Engineer: Which surface of the target does this minibinder cover? The target is a putative Se/S carrier protein-like domain-containing protein from Oscillospiraceae, and the binder has 72 residues.

Target: MGKSYLIIAKNTGQMMLVDKIMRDNGIKTEIVPAPPRPGMACTKAVKISDSGLSLGKQLLSEKKVEVNSIVADEALVLGAFINSKLN

Starting binder: GPPPTVPYIIKSARRDPDDPDRWYVRVENDRETLNVRIDFRDDGTILVEDDDGQRYTITADGDVLFLTAIPN

Structure prediction before any mutation:
């Protein structure tokens, strides 16, 4: 089973642009709730699989799209697990 | 005064292949990168230790970890 990554955009317009760039280049996407970030206007993130990560990063760099962050789904699992143990 | 709580973003996280309660995590912020081992103990406590042996208390918000150094 492959891992997935969430591309967290700075705003909704950027999120839609990221989604389009990925899809236009054959990378499957899913729009999912974004993890919380202070001061962010966009509540959604673009989810891609591990197989698309390297190309996805290259495409964003080439098009000078500077997103907020790219986070592994496993990092969010760990964060949730920590919270579940702390009550 | 007490040690400050410092935020870090998780950059990678891997579970120990032989111990489901142990994670190896790389975190960073604008000042530094840390590698920490996180052990979820049977008594409900969470042990966090970096490569230098420094221990931390921990909370989390999504992929952000908040670490507070535990004084010796």
């Amino acid at each position: 089973m492959g891992k997935s990554y969430l591309i967290i955009a700075k705003n909704t317009g950027q999120m839609m642009l990221v989604d389009k760039i990925m899809r236009d280049n054959g990378i499957k996407t899913e729009i999912v709730p974004a993890p919380p970030r202070p001061g962010m206007a966009c509540t959604k993130a673009v989810k891609i699989s591990d197989s698309g990560l390297s190309l996805g990063k290259q495409l964003l760099s080439e098009k000078k799209v500077e997103v907020n962050s790219i986070v592994a789904d496993e990092a969010l699992v760990l964060g949730a697990f920590i919270n579940s143990k702390l009550n | 005064g007490p040690p400050p709580t410092v935020p870090y973003i998780i950059k990678s996280a891997r579970r120990d292949p032989d111990d489901p309660d142990r994670w190896y995590v790389r975190v960073e912020n604008d000042r530094e990168t840390l590698n920490v081992r996180i052990d979820f103990r049977d008594d409900g406590t969470i042990l966090v230790e970096d490569d230098d042996g420094q221990r931390y208390t921990i909370t989390a918000d999504g992929d952000v970890l908040f670490l507070t150094a535990i004084p010796n």

Analyst: The binder's strands lie against a largely hydrophobic helical stretch near the target's C-terminus. Every structure and outcome here reflects a computed view of the interface, not a laboratory measurement. Each mutant is compared with the parent sequence, meaning the best design so far.

Engineer: What do I10M and V64T do, on the binder's first and sixth strands?

Analyst: The ranking holds level, so neither is kept. Met10 rests against target Ala75 and Leu78, as isoleucine does. Thr64 loses valine's faint contact with target Arg37, and binder Val25 leaves target Leu78.

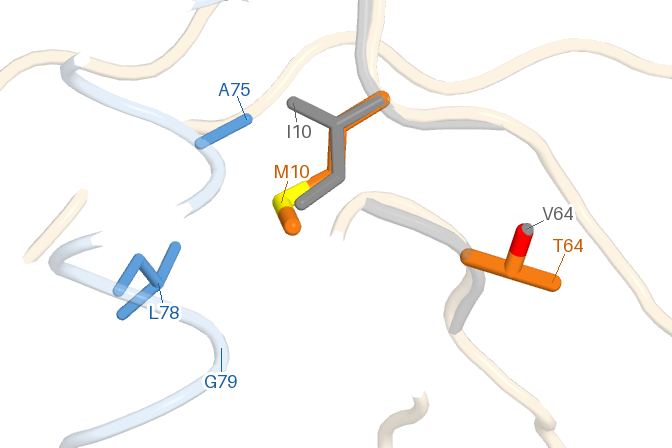
The I10M and V64T mutant is shown with target Ala75, Leu78 and Gly79, with old side chains gray, new ones orange and target residues blue. Dashes in these pictures mark polar contacts in a single prediction; some don't hold up in repeat predictions, and the text doesn't count them.

Engineer: And T59S, on the fifth strand?

Analyst: It ranks about the same and is not adopted. Threonine packs against target Leu86, while serine, a methyl group smaller, only grazes that residue and Ile82.

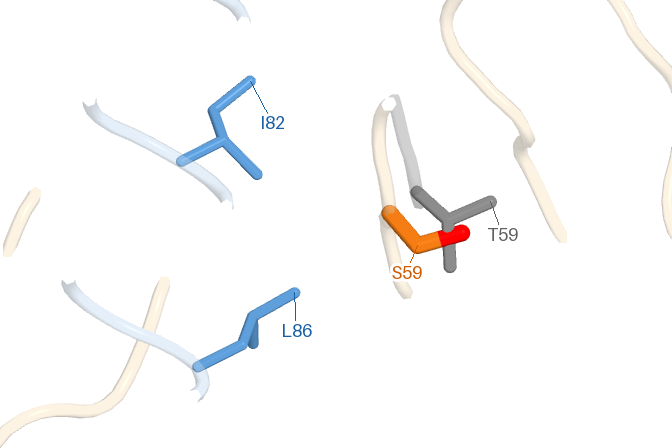
T59S is shown beside target Ile82 and Leu86.

Engineer: What about D63K, in a loop?

Analyst: The modelled interaction gets weaker. Asp63 forms a salt bridge with target Arg37 and touches Val71 and Leu76. The mutant cannot be placed confidently, but a positive lysine would plausibly repel that arginine.

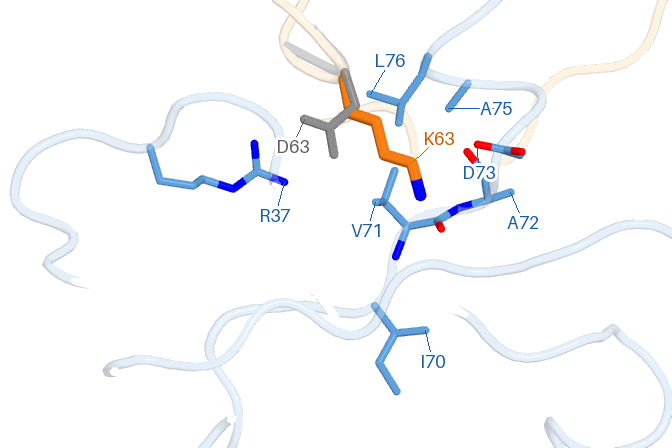
D63K is overlaid on the parent pose near target Arg37, Val71 and Leu76.

Engineer: How does V64N fare?

Analyst: It ranks lower, with no dependable pose. Val64 only brushes target Arg37, so the contacts don't explain the drop.

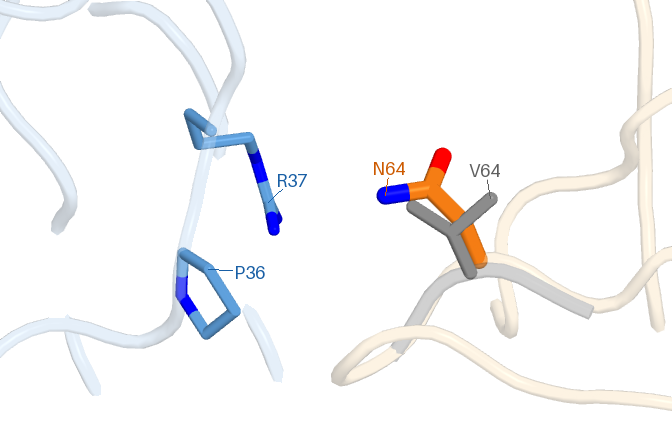
V64N appears with target Pro36 and Arg37.

Engineer: What happens with I10V plus A60G?

Analyst: The calculation disfavors them and leaves the placement uncertain. In the parent, Ile10 meets target Ala75 and Leu78, while fifth-strand Ala60 sits against target Gly79 and Ile82, with a backbone hydrogen bond to Asn83. Both edits remove hydrophobic surface, so either could be responsible.

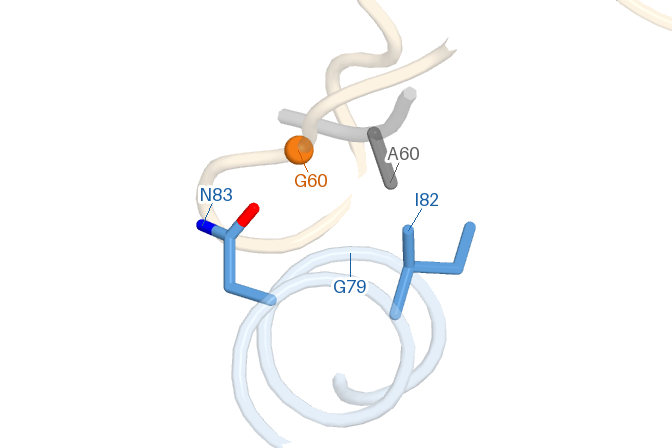
A60G is shown with target Gly79, Ile82 and Asn83.

Engineer: And R14K with D63E?

Analyst: That is a poorer predicted binder, without a settled pose. First-strand Arg14 lies near the like charge of target Lys3, and Asp63 pairs with target Arg37. Both edits preserve charge, which suggests that length or shape matters at one or both positions.

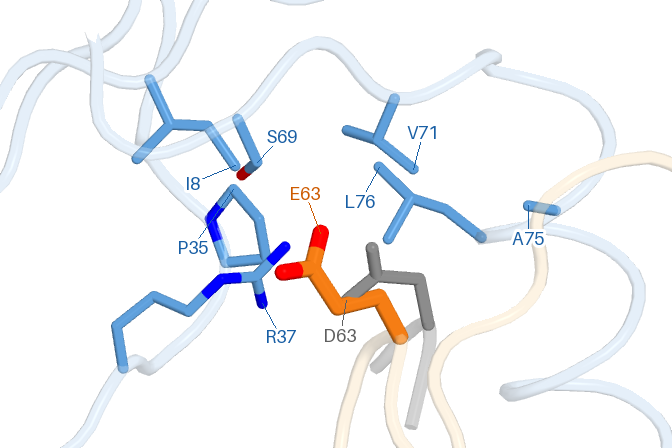
D63E is overlaid on the parent pose near target Arg37, Val71 and Leu76.

Engineer: How about W23L with D61W?

Analyst: The pair ranks lower, and its pose is unreliable. Second-strand Trp23 covers target Glu74 and Leu78, whereas fifth-strand Asp61 scarcely reaches target Pro36. Losing one large ring or accommodating the other could be the cost.

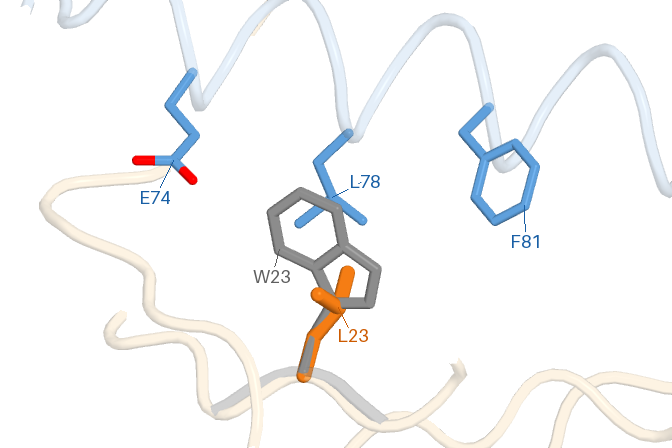
W23L is overlaid on the parent pose beside target Glu74, Leu78 and Phe81.

Engineer: What if T59S comes with A60V?

Analyst: The modelled interaction weakens, and no clear pose emerges. The original residues touch target Leu86, Gly79 and Ile82. Since T59S alone is neutral, the bulkier valine, or the combination, probably suits this parent poorly.

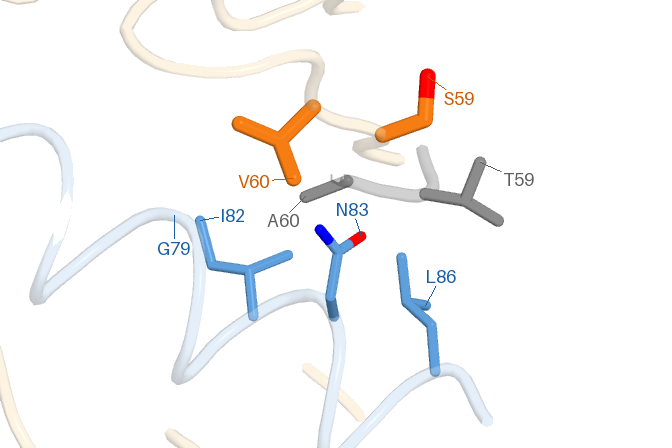
A60V and T59S appear with target Gly79, Ile82, Asn83 and Leu86.

Engineer: And F40W, on the third strand?

Analyst: It is disfavored by the calculation. Phe40 nestles among target Leu78, Phe81, Ile82 and Lys85. The mutant has no trustworthy placement, perhaps because tryptophan's larger ring fits that patch badly.

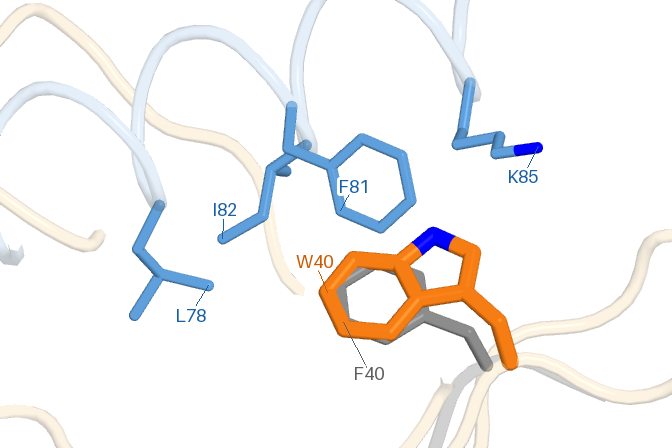
F40W is shown with target Leu78, Phe81, Ile82 and Lys85.

Engineer: What do R14Y and R37H do together?

Analyst: They rank far higher, and this mutant becomes the parent sequence. Where Arg14 sits near positive target Lys3, Tyr14 hydrogen-bonds to target Ser4 and packs against Leu6, Val71, Ala72 and Asp73. The pose shifts, and binder Ala13 gains backbone hydrogen bonds with target Asp73 and Glu74, plus contact with Ala75.

In exchange, binder Asp63 loses its salt bridge, Phe40 leaves target Leu78, and Ile46 leaves target Ile82. The binder's own position 37, on the third strand, makes no lasting contact before or after. An uncharged ring against the target's strands is thus the likelier cause, though neither edit is tested alone.

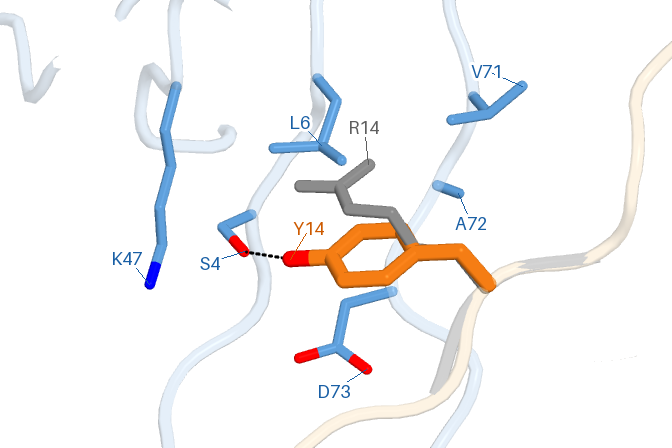
R14Y is shown in the new pose with target Ser4, Leu6, Val71, Ala72 and Asp73.

Engineer: From that parent, what does W23R do?

Analyst: It makes a poorer predicted binder. Trp23 now spans target Glu74, Leu78 and Phe81, but arginine holds only Glu74, adding a salt bridge. Binder Ala13 also moves its packing from target Ala75 to Glu74. The charge pair apparently cannot replace the hydrophobic coverage.

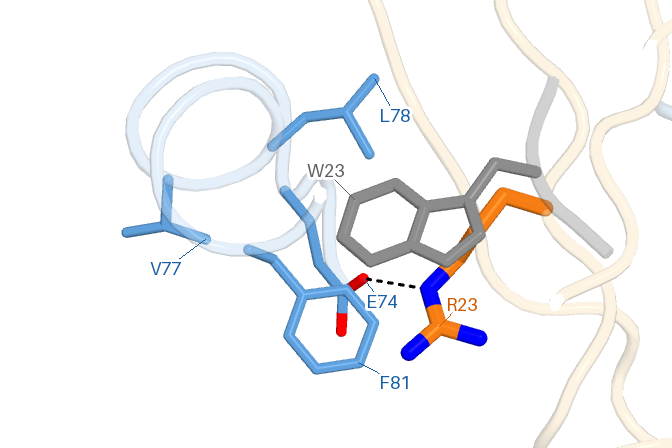
W23R appears with target Glu74, Val77, Leu78 and Phe81.

Engineer: And K11R, on the first strand?

Analyst: The ranking is essentially unchanged, and the parent stays. Either positive side chain merely skims target Asp73 and Ala75.

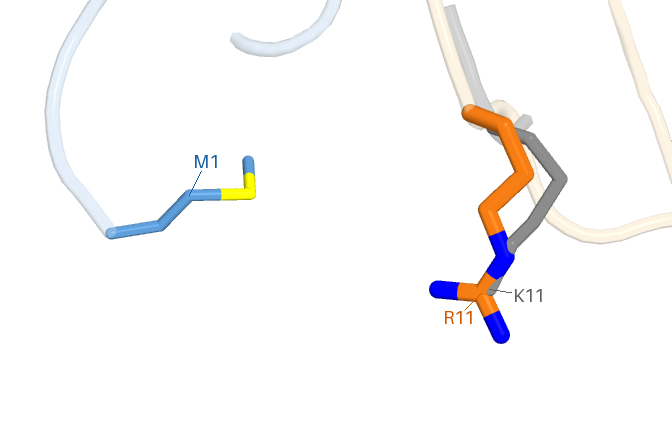
K11R is shown with target Met1.

Engineer: How does A60F fare?

Analyst: It ranks far lower, with no reliable pose. Alanine lies against target Gly79 and Ile82. Glycine allows a close approach to the helix, probably leaving too little room for a phenyl ring.

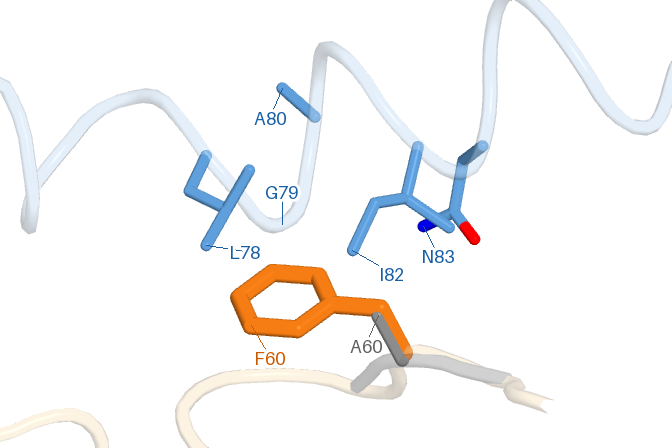
A60F is overlaid on the parent pose near target Gly79, Ile82 and Asn83.

Engineer: What about A60V alone?

Analyst: It comes out about even and is not retained. Valine keeps alanine's contacts and adds target Asn83, while binder Leu65 replaces Ile58 against target Ile82. The contrast with the earlier valine mutant may reflect the shifted pose or the absence of T59S.

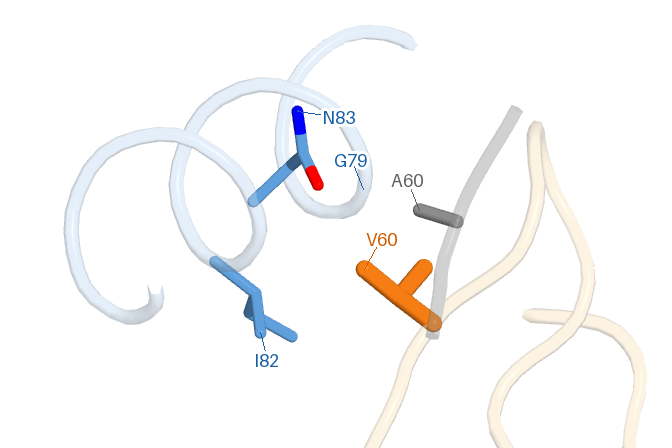
A60V appears beside target Gly79, Ile82 and Asn83.

Engineer: And P17V, in the loop after the first strand?

Analyst: The modelled interaction gets much stronger, making this the parent sequence. Pro17 touches target Arg37, Ser69 and Val71. Val17 instead meets target Tyr5, Ile70 and Val71, and its backbone hydrogen-bonds to that of Ile70. Proline lacks a backbone NH, so replacing it plausibly helps the chain pair with the target's strand.

Further backbone bonds join binder Ala13 to target Ala75 and binder Arg15 to target Ala72, and Arg15 also reaches target Phe81. These gains seem to outweigh losing Ile10's contact with target Ala75, Ala13's bond to target Asp73 and Asp18's salt bridge with target Arg37.

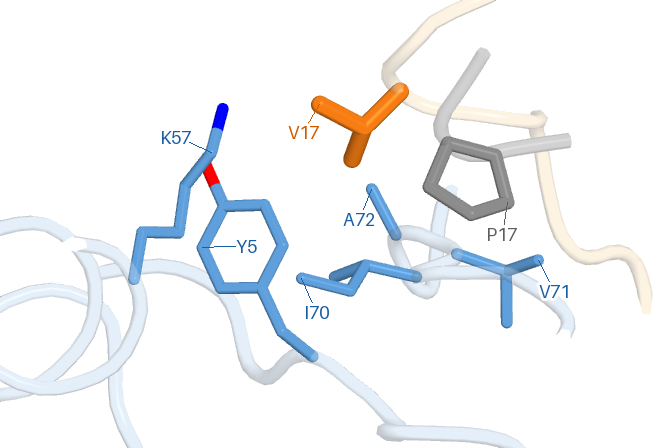
P17V is shown in the new pose with target Tyr5, Ile70 and Val71.

Engineer: What happens with Y14Q plus F40M?

Analyst: The calculation heavily disfavors them. Gln14 hydrogen-bonds to target Asp73 but loses tyrosine's contact with Leu6. Met40 retains target Phe81, Ile82 and Lys85 and adds Leu86, which binder Ile46 releases. Binder Asp21 and Asp42 gain salt bridges to target Lys85, and Trp23 reaches target Val77, without rescuing the ranking. Losing either aromatic ring could be the cause.

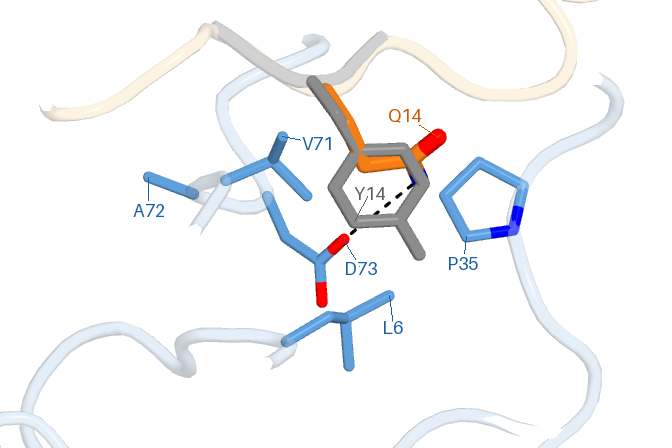
Y14Q appears with target Leu6, Pro35, Val71, Ala72 and Asp73.

Engineer: And T59A?

Analyst: It ranks alongside the parent, which stays. Alanine reduces threonine's packing against target Leu86 to a light touch. As with serine, that loss seems to matter little.

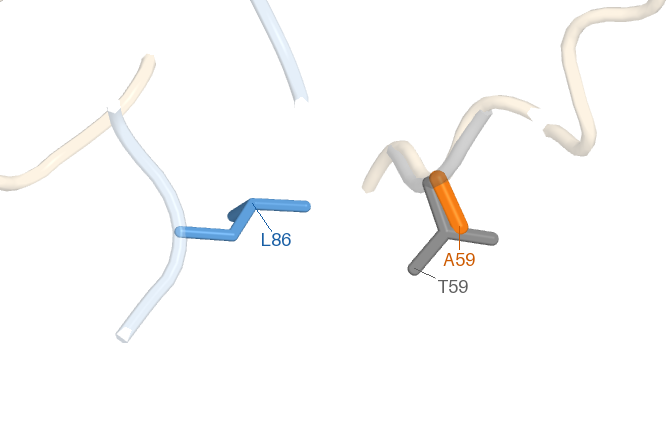
T59A is shown beside target Leu86.

Engineer: How about W23H?

Analyst: It is a much poorer predicted binder. Of tryptophan's target partners Glu74, Leu78 and Phe81, histidine keeps only Leu78. Binder Phe40 regains target Leu78, but Arg15 loses target Phe81. The smaller, more polar ring probably cannot cover this face of the helix.

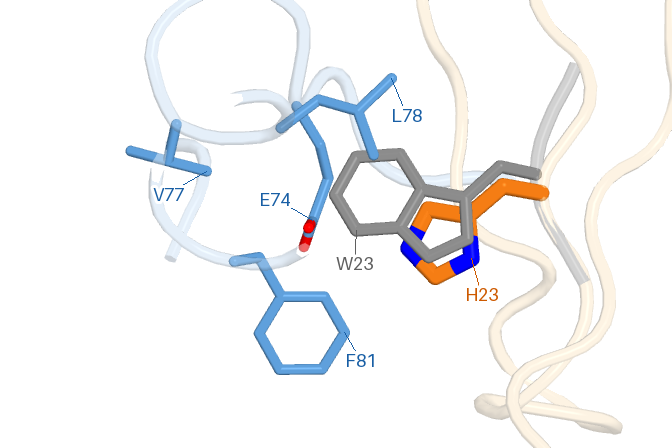
W23H appears with target Glu74, Val77, Leu78 and Phe81.

Engineer: Which design ranks best overall?

Analyst: The one carrying R14Y, P17V and R37H, which ranks far above the start and has a confidently predicted interface.

Final binder: GPPPTVPYIIKSAYRDVDDPDRWYVRVENDRETLNVHIDFRDDGTILVEDDDGQRYTITADGDVLFLTAIPN

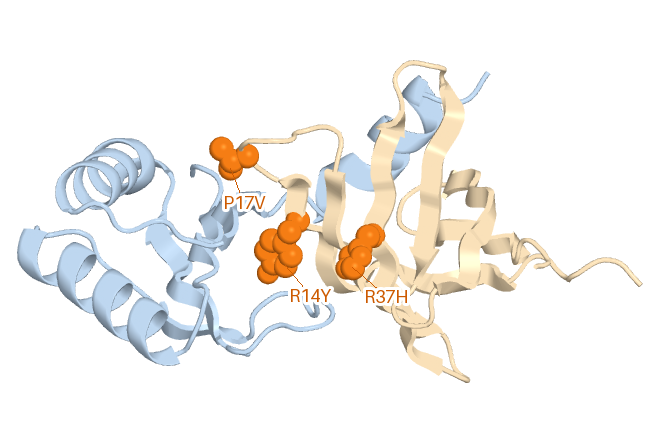
The final complex shows the target in pale blue and the binder in pale orange, with side chains that differ from the start as orange spheres.

Engineer: So what does this target want from a binder?

Analyst: The predictions favor backbone pairing alongside hydrophobic packing. Binder Ala13, Arg15 and Val17 hydrogen-bond to the target's backbone between Ile70 and Ala75. Valine is preferred to proline at 17, and tyrosine appears to suit 14, against target Leu6 and Val71, although that evidence comes from paired edits.

Against the helix around target Leu78, Phe81 and Ile82, the calculation favors tryptophan at binder position 23, phenylalanine at 40 and a small side chain such as alanine at 60. Binder positions 11 and 59 tolerate the modest changes tried. The predictions argue against a large ring at 60, extra bulk at 40, and trading Trp23's broad coverage for a polar side chain, even one that gains a salt bridge.